# Fitting a minibinder to a dTTP/UTP pyrophosphatase

This site on a dTTP/UTP pyrophosphatase from Flavobacteriales mixes aromatic rings and methionines with charged side chains and a short strand. An 85-residue minibinder had to cover the greasy parts while accommodating the polar groups among them. All structures and binding effects described here were computed, not measured.

Target sequence: MTFENRLKPYKIILGSKSPRRKYLLEELGIKFEIRTVDCEELFPANLKPSDVAQYLAKLKAEAQRSNLQKNEILITADTVVDVDEMIMNKPADRNEAYDMLKKLSGRNHYVHTGICISSWEKQADFCETTKVTFHDLTDEEIYQYIDRCQPFDKAGSYGIQEWMGYAGMKKVDGDFFSVMGLPLQLLYRQLNRFIDGAE

Starting binder, the initial lead: MEYDYVLEVLDDDGDLRDRARDRFRSRARDADELIREAAALALRLARELGYDNVSAVAAAPDEDGRGAHLAFDLKDGFAVLFLRA

Co-folded model of the target and the binder:
């Protein structure tokens, strides 16, 4: 039985407005509807970064889970960037942006993408962690990135994930799609398990 | 070596805006060199299609060594380049 046929009894809901996540879920061959609800993305300060991604994906799910119909399956996601076991915050000004990119240049960091799959009756959540390395950055490249991405504008035009994309190509050790916003291979396996009732 | 490529450009809603496909000849000696050539190709193609402010986001060689995936940001969307020998 094909993956598509196994999903036919269900209406899949993507709980994200991310155009990358939409594209990626379409690449998995899933028919779905986009449905989001505003939610405050607050989390306990003592969580490690991978737990934060997973927690926020679940928090987004809880914001709309009570409105799910019986045949609906909701997928929510969140992505955080982890440098030295700390979540990378948005820089406040140009000097801070430069310092952050200078520290990231030629170094490893981790991208954690948390996923939560929810139905009326049950829920499963998980996180994919992918190691990423910046290529060495020249000062010219750093300033070009700062000027292009304008990391101080919080109107949804800048996130650390988008900002790191402006920093040049990164070597990805693990799931390329998770870095884009959705760990397709892991999501495929977890959806199959969710439908089968396995966990 | 010759690679088939597909560049897909998507808007801020994640909908397809443009697609370019052709072949590209590479003399790259390793995956890093191939990825740099592929990024340069994508920048050229995006410019020819009328897109500015193209930046690489991530790149990974395929596990079998016969291709690569690259992702890019645009001013009003993003792009993905698939490269396969």
């Amino acid at each position: 039985m094909t993956f598509e046929n196994r999903l036919k009894p269900y209406k899949i809901i993507l709980g994200s407005k991310s155009p990358r996540r939409k594209y990626l879920l379409e690449e998995l061959g899933i028919k779905f509807e986009i449905r989001t609800v505003d939610c405050e993305e607050l989390f306990p300060a003592n969580l490690k970064p991978s737990d934060v991604a997973q927690y926020l994906a679940k928090l987004k799910a809880e914001a709309q889970r009570s409105n799910l119909q019986k045949n609906e399956i909701l997928i929510t996601a969140d992505t955080v960037v982890d440098v030295d076991e700390m979540i990378m915050n948005k820089p406040a000004d140009r000097n801070e942006a430069y310092d952050m990119l200078k520290k990231l240049s030629g170094r490893n960091h981790y991208v954690h993408t948390g996923i939560c799959i929810s139905s009326w009756e049950k829920q499963a959540d998980f996180c994919e962690t992918t190691k990423v390395t910046f290529h060495d950055l020249t000062d010219e490249e750093i300033y070009q990135y700062i000027d292009r991405c304008q990391p101080f504008d919080k109107a949804g035009s800048y996130g650390i994930q988008e900002w790191m994309g402006y920093a040049g190509m990164k070597k990805v050790d693990g799931d390329f799609f998770s870095v884009m916003g959705l760990p397709l291979q892991l999501l495929y396996r977890q959806l199959n398990r969710f439908i089968d009732g396995a966990e | 070596m010759e690679y088939d490529y597909v560049l897909e450009v998507l808007d801020d809603d994640g909908d397809l805006r443009d697609r370019a496909r052709d072949r590209f000849r590479s003399r790259a000696r390793d995956a890093d060199e191939l990825i740099r050539e592929a990024a340069a190709l994508a920048l050229r193609l995006a410019r020819e299609l009328g897109y500015d402010n193209v930046s690489a986001v991530a790149a990974a060689p395929d596990e079998d060594g016969r291709g690569a995936h690259l992702a890019f940001d645009l001013k009003d969307g993003f792009a993905v380049l698939f490269l396969r020998a």

## 1. D11A and F78I

Once D11A and F78I were introduced, the predicted interaction weakened sharply, and no reliable pose emerged. Binder Asp11 had only grazed the target, but Phe78, on strand 5, had nestled against target Pro19, Arg20, Tyr23 and Met180. Isoleucine probably could not replace that broad ring, although the two changes were not separated.

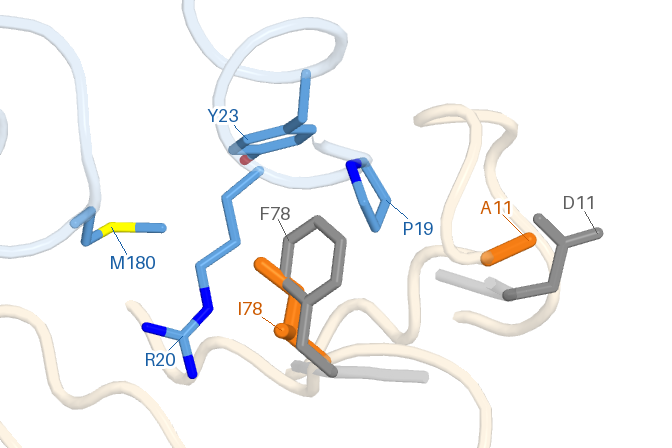
F78I and D11A on the earlier pose near Pro19, Arg20, Tyr23 and Met180, with old side chains gray, new ones orange and target residues blue. Here and below, any dashes link polar atoms that lie close in one sampled model; the discussion ignores those that don't recur across predictions.

## 2. A60G and D73Y

The computed verdict on A60G with D73Y was much weaker binding, with no dependable placement. Glycine removed the methyl group that had met target Val172 and Phe176, while tyrosine removed the charge paired with target Arg20. Either loss could have been responsible.

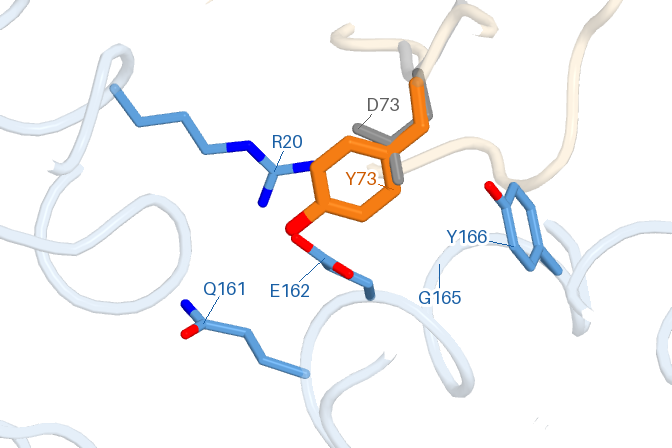
D73Y on the earlier pose, near target Arg20, Glu162 and Tyr166.

## 3. D12I, N53Y and A71M

The D12I, N53Y and A71M candidate was expected to bind far less tightly than the current lead, and its position was uncertain. Both loop residues had been peripheral, whereas binder Ala71 had rested against target Phe176 and Met180. Methionine may have been too long there.

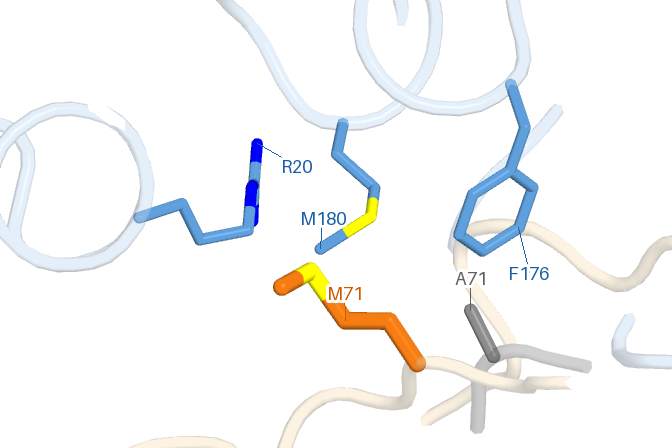
A71M beside target Arg20, Phe176 and Met180.

## 4. E8M, D12Q and A39E

With E8M, D12Q and A39E in place, modelled binding fell steeply and the pose became unreliable. Methionine could not reproduce binder Glu8's hydrogen bond to target Tyr23. Glutamate also put a charge on helix 1 where alanine had touched target Met169, plausibly a second penalty.

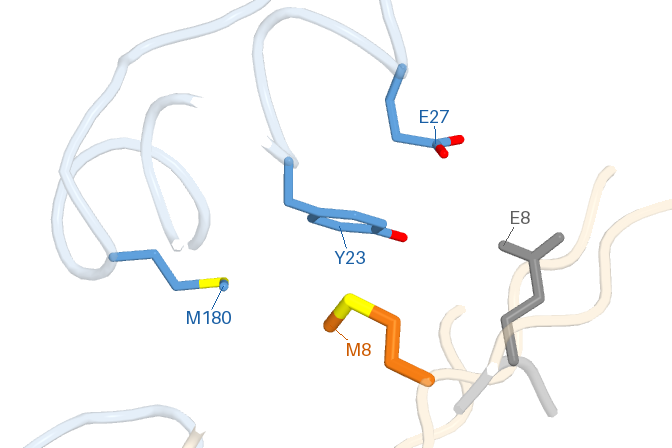
E8M beside target Tyr23, Glu27 and Met180.

## 5. A39K, S55A and F82Y

The forecast for A39K, S55A and F82Y was a large loss of binding, without a trustworthy pose. Binder Ser55 had hydrogen-bonded to target Arg148, while Phe82 had only brushed target Tyr23. Both charges tried at binder position 39 accompanied large losses, hinting that target Met169 preferred a nonpolar neighbor, though neither was tested alone.

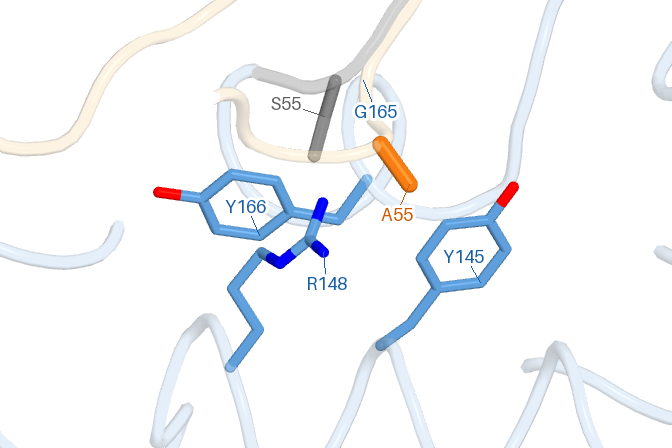
S55A on the earlier pose, near target Arg148 and Tyr166.

## 6. A56R and A59D

The A56R and A59D candidate was predicted to bind much more weakly than the current lead and found no convincing pose. Both alanines, on binder strand 3, had touched target Met169, and Ala59 had made a backbone hydrogen bond with target Lys170. Larger, charged side chains may have prevented this close approach.

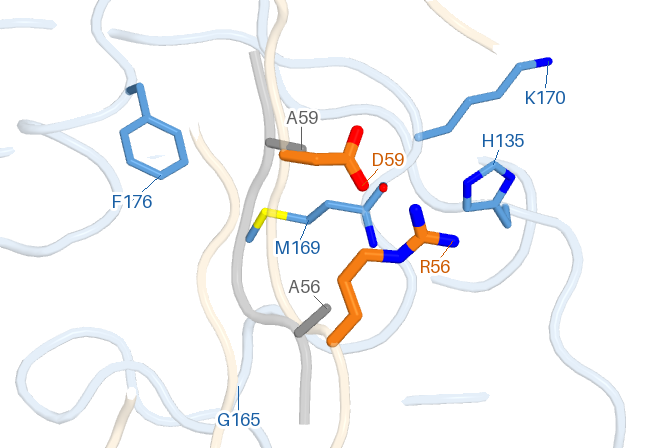
A59D and A56R near target Met169, Lys170 and Phe176.

## 7. D12N and V54T

After D12N and V54T, the predicted interaction weakened. Both loop positions still only skimmed the target, but the binder shifted, losing Ala56's contact with target Met169 and Ala59's backbone bond to target Lys170. Those losses may explain the decline, though the cause of the shift was unclear.

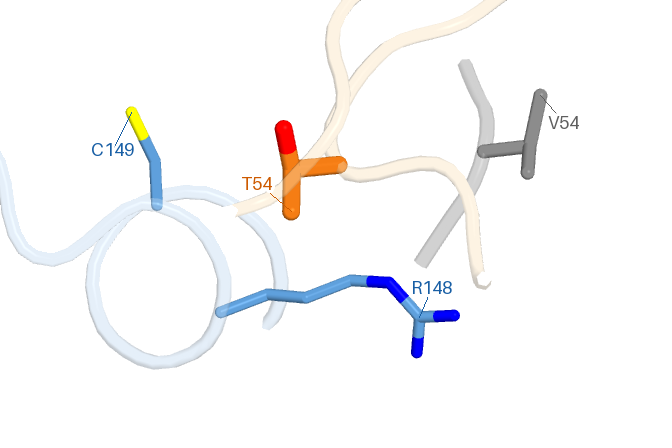
V54T near target Arg148 and Cys149, with the old binder laid onto the new pose.

## 8. L10E, D13E and N53D

The estimate for L10E, D13E and N53D was far weaker binding, with no reliable placement. Binder Leu10 had lain against target Tyr23, so glutamate replaced a greasy contact with a charge that is costly to bury. This seemed the likeliest cause, since Asp13 had bonded to target Lys22 through backbone and Asn53 had been marginal.

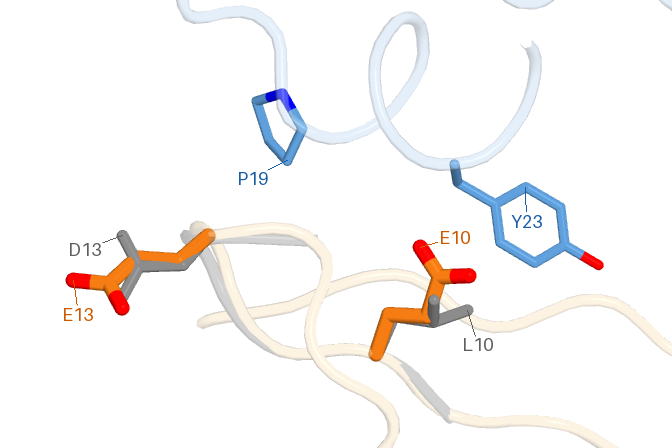
L10E and D13E on the earlier pose, near target Pro19 and Tyr23.

## 9. D12H and V80R

The D12H and V80R candidate was expected to hold the target far less tightly, and its pose was unresolved. Binder Asp12 had hardly reached the target, but Val80 had pressed against target Tyr23. Arginine's bulk or charge may have been hard to accommodate there.

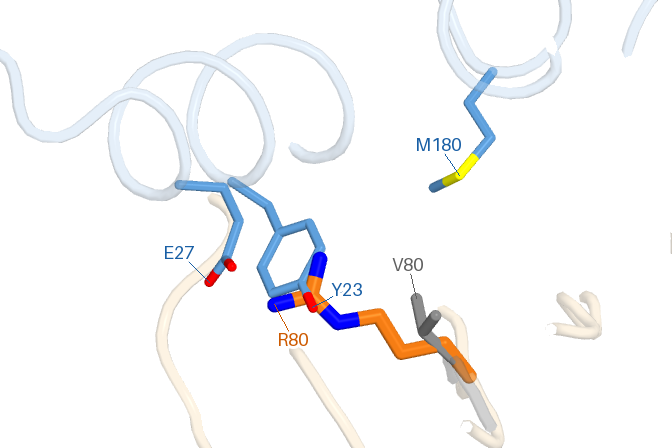
V80R on the earlier pose, near target Tyr23, Glu27 and Met180.

## 10. V80Y

Once V80Y was introduced alone, computed binding dropped sharply and no credible pose remained. Tyrosine is uncharged, so together with the arginine result this suggested that the space beside target Tyr23 suited only a compact side chain.

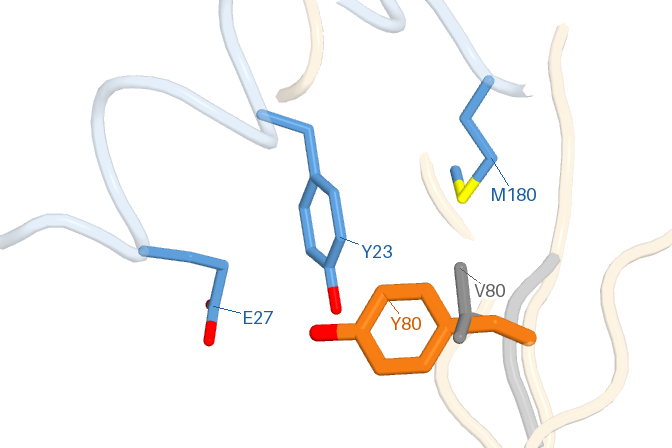
V80Y on the earlier pose, near target Tyr23, Glu27 and Met180.

## 11. S55F and A60Y

The prediction for S55F with A60Y was a severe loss of binding, with the placement in doubt. Phenylalanine removed the hydroxyl bonded to target Arg148, and tyrosine may have crowded target Val172 and Phe176. Binder Ala60 had now been both shrunk and enlarged in much weaker candidates, though never alone.

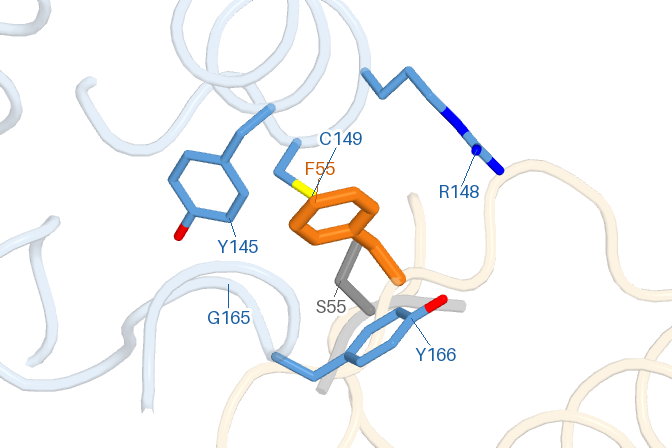
S55F near target Tyr145, Arg148 and Tyr166.

## 12. D13E and H69Q

The D13E and H69Q candidate was expected to bind more tightly and became the current lead. Binder Glu13 kept the backbone bond to target Lys22. Gln69, on strand 4, still touched target Phe176 but lost Phe177, which binder Phe82 picked up, while Ala58 lost its contact with target Phe176. This reshuffling did not clearly explain the gain.

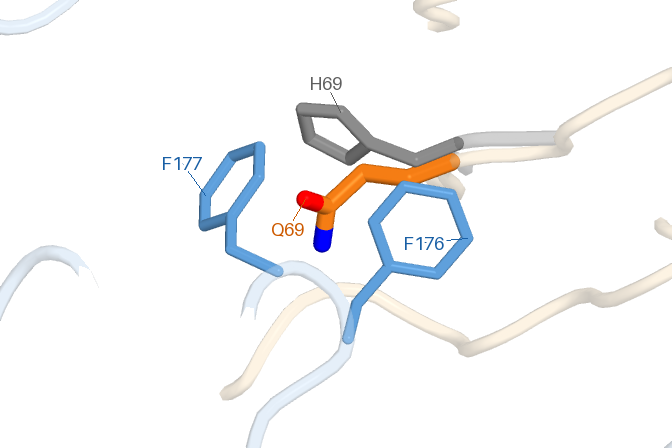
H69Q beside target Phe176 and Phe177.

## 13. Q69K

With Q69K added, the predicted interaction strengthened, and the change was carried forward. Lysine reached both target Phe176 and Phe177, where glutamine had reached only the first. Its long hydrocarbon stem can lie along aromatic rings, and its positive tip may have been attracted to their faces.

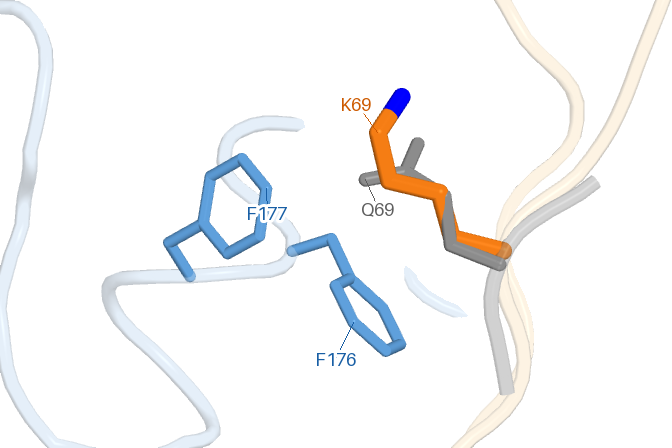
Q69K beside target Phe176 and Phe177.

## 14. V6E, E8H and L10V

The computed verdict on V6E, E8H and L10V was stronger binding, making this the current lead. Binder His8 kept the hydrogen bond to target Tyr23, added packing against it and removed a negative charge near target Glu27. Val10 preserved the nonpolar contact with that tyrosine, Glu6 made no lasting contact, and Ala71 lost touch with target Met180. His8 offered a plausible explanation, but the gain belonged to the trio.

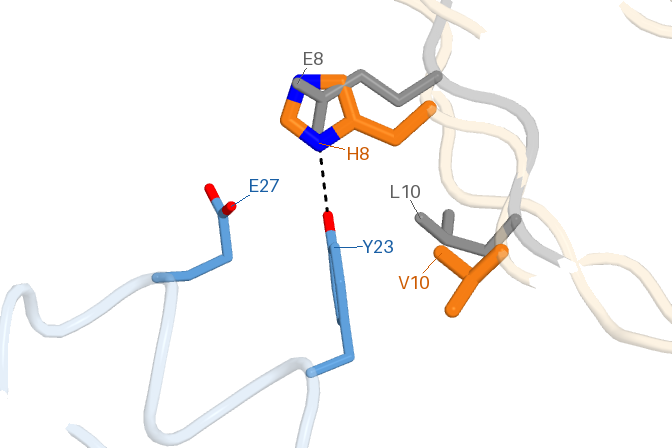
E8H and L10V near target Tyr23 and Glu27.

## 15. V57T and D73E

The V57T and D73E candidate was predicted to bind about as well as the current lead, which stayed. Binder Thr57, like valine, touched target Gly165 and made a backbone bond with Lys170. Binder Glu73 retained the salt bridge to target Arg20 and the packing against Tyr166. Similar chemistry apparently did the same jobs.

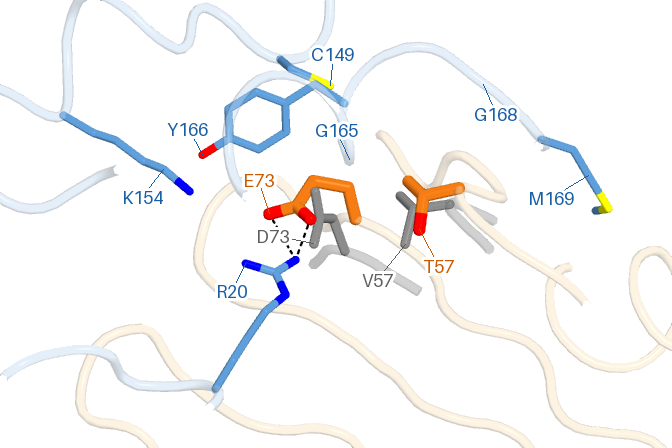
V57T and D73E near target Arg20, Gly165 and Tyr166.

## 16. E13W and S55W

After E13W and S55W, the modelled interaction persisted essentially unaltered, and neither change was kept. Binder Trp13 lost the backbone bond to target Lys22, but neighboring Gly14 took it over. Trp55 lay against target Tyr145 and Arg148, where serine had by then made little contact. There was evidently room for a ring, but the added contact brought no net gain in this pair.

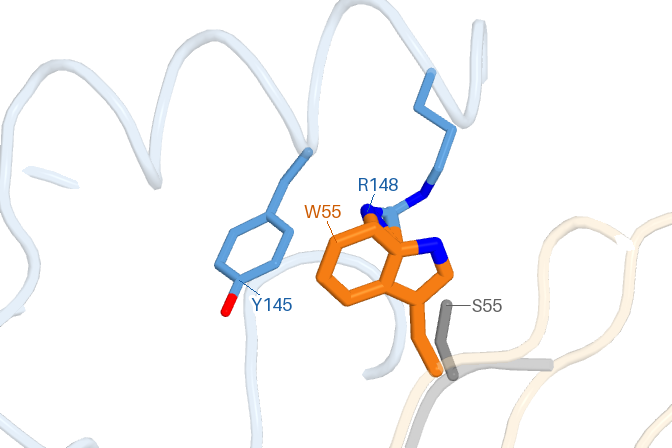
S55W beside target Tyr145 and Arg148.

## 17. H8Q

The forecast for H8Q was weaker binding, so histidine stayed. Glutamine kept the hydrogen bond to target Tyr23 but lost the packing, and binder Ala71's renewed contact with target Met180 did not compensate. Since glutamine is also uncharged, histidine's ring probably contributed something beyond removing repulsion.

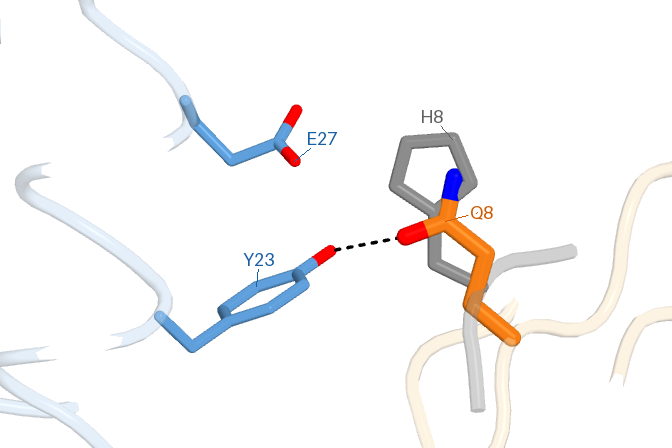
H8Q near target Tyr23 and Glu27.

## What this target wants from a binder

Candidate 14 was the best overall, carrying V6E, E8H, L10V, D13E and H69K relative to the start. It was predicted to bind far better than the starting binder, with a confidently modelled interface.

Final sequence: MEYDYELHVVDDEGDLRDRARDRFRSRARDADELIREAAALALRLARELGYDNVSAVAAAPDEDGRGAKLAFDLKDGFAVLFLRA

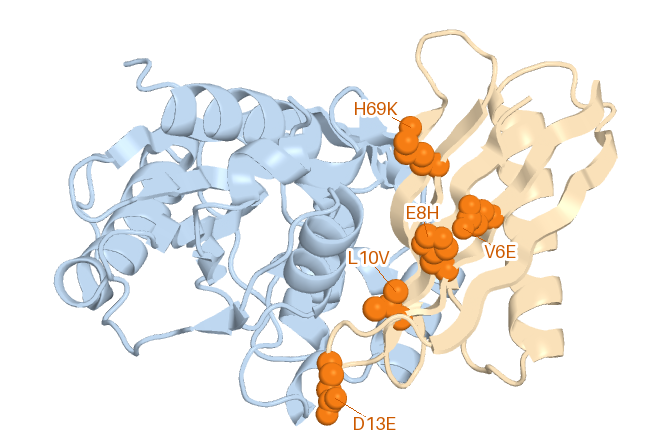
The final complex, with the target pale blue, the binder pale orange and side chains that differ from the start as orange spheres.

The predictions favored surrounding target Tyr23 with a hydrogen-bonding ring at binder position 8, compact nonpolar residues at 10 and 80, and phenylalanine at 78. Against target Phe176 and Phe177 they favored lysine at binder position 69, supported by Phe82 and the small Ala60 and Ala71.

Binder strand 3 lay close to the target, with Ala56 against target Met169 and the backbones of Val57 and Ala59 bonded to target Lys170. Either acid at binder position 73 paired with target Arg20, while binder Asp15 and Asp32 formed untested salt bridges with target Lys22 and Lys171.

The predictions argued against bulk at binder position 80 and against giving up the ring at 8. Less certainly, because these changes came in groups, they discouraged charges at 10, 39, 56 and 59, resizing the alanines at 60 and 71, and losing the ring at 78 or the acid at 73.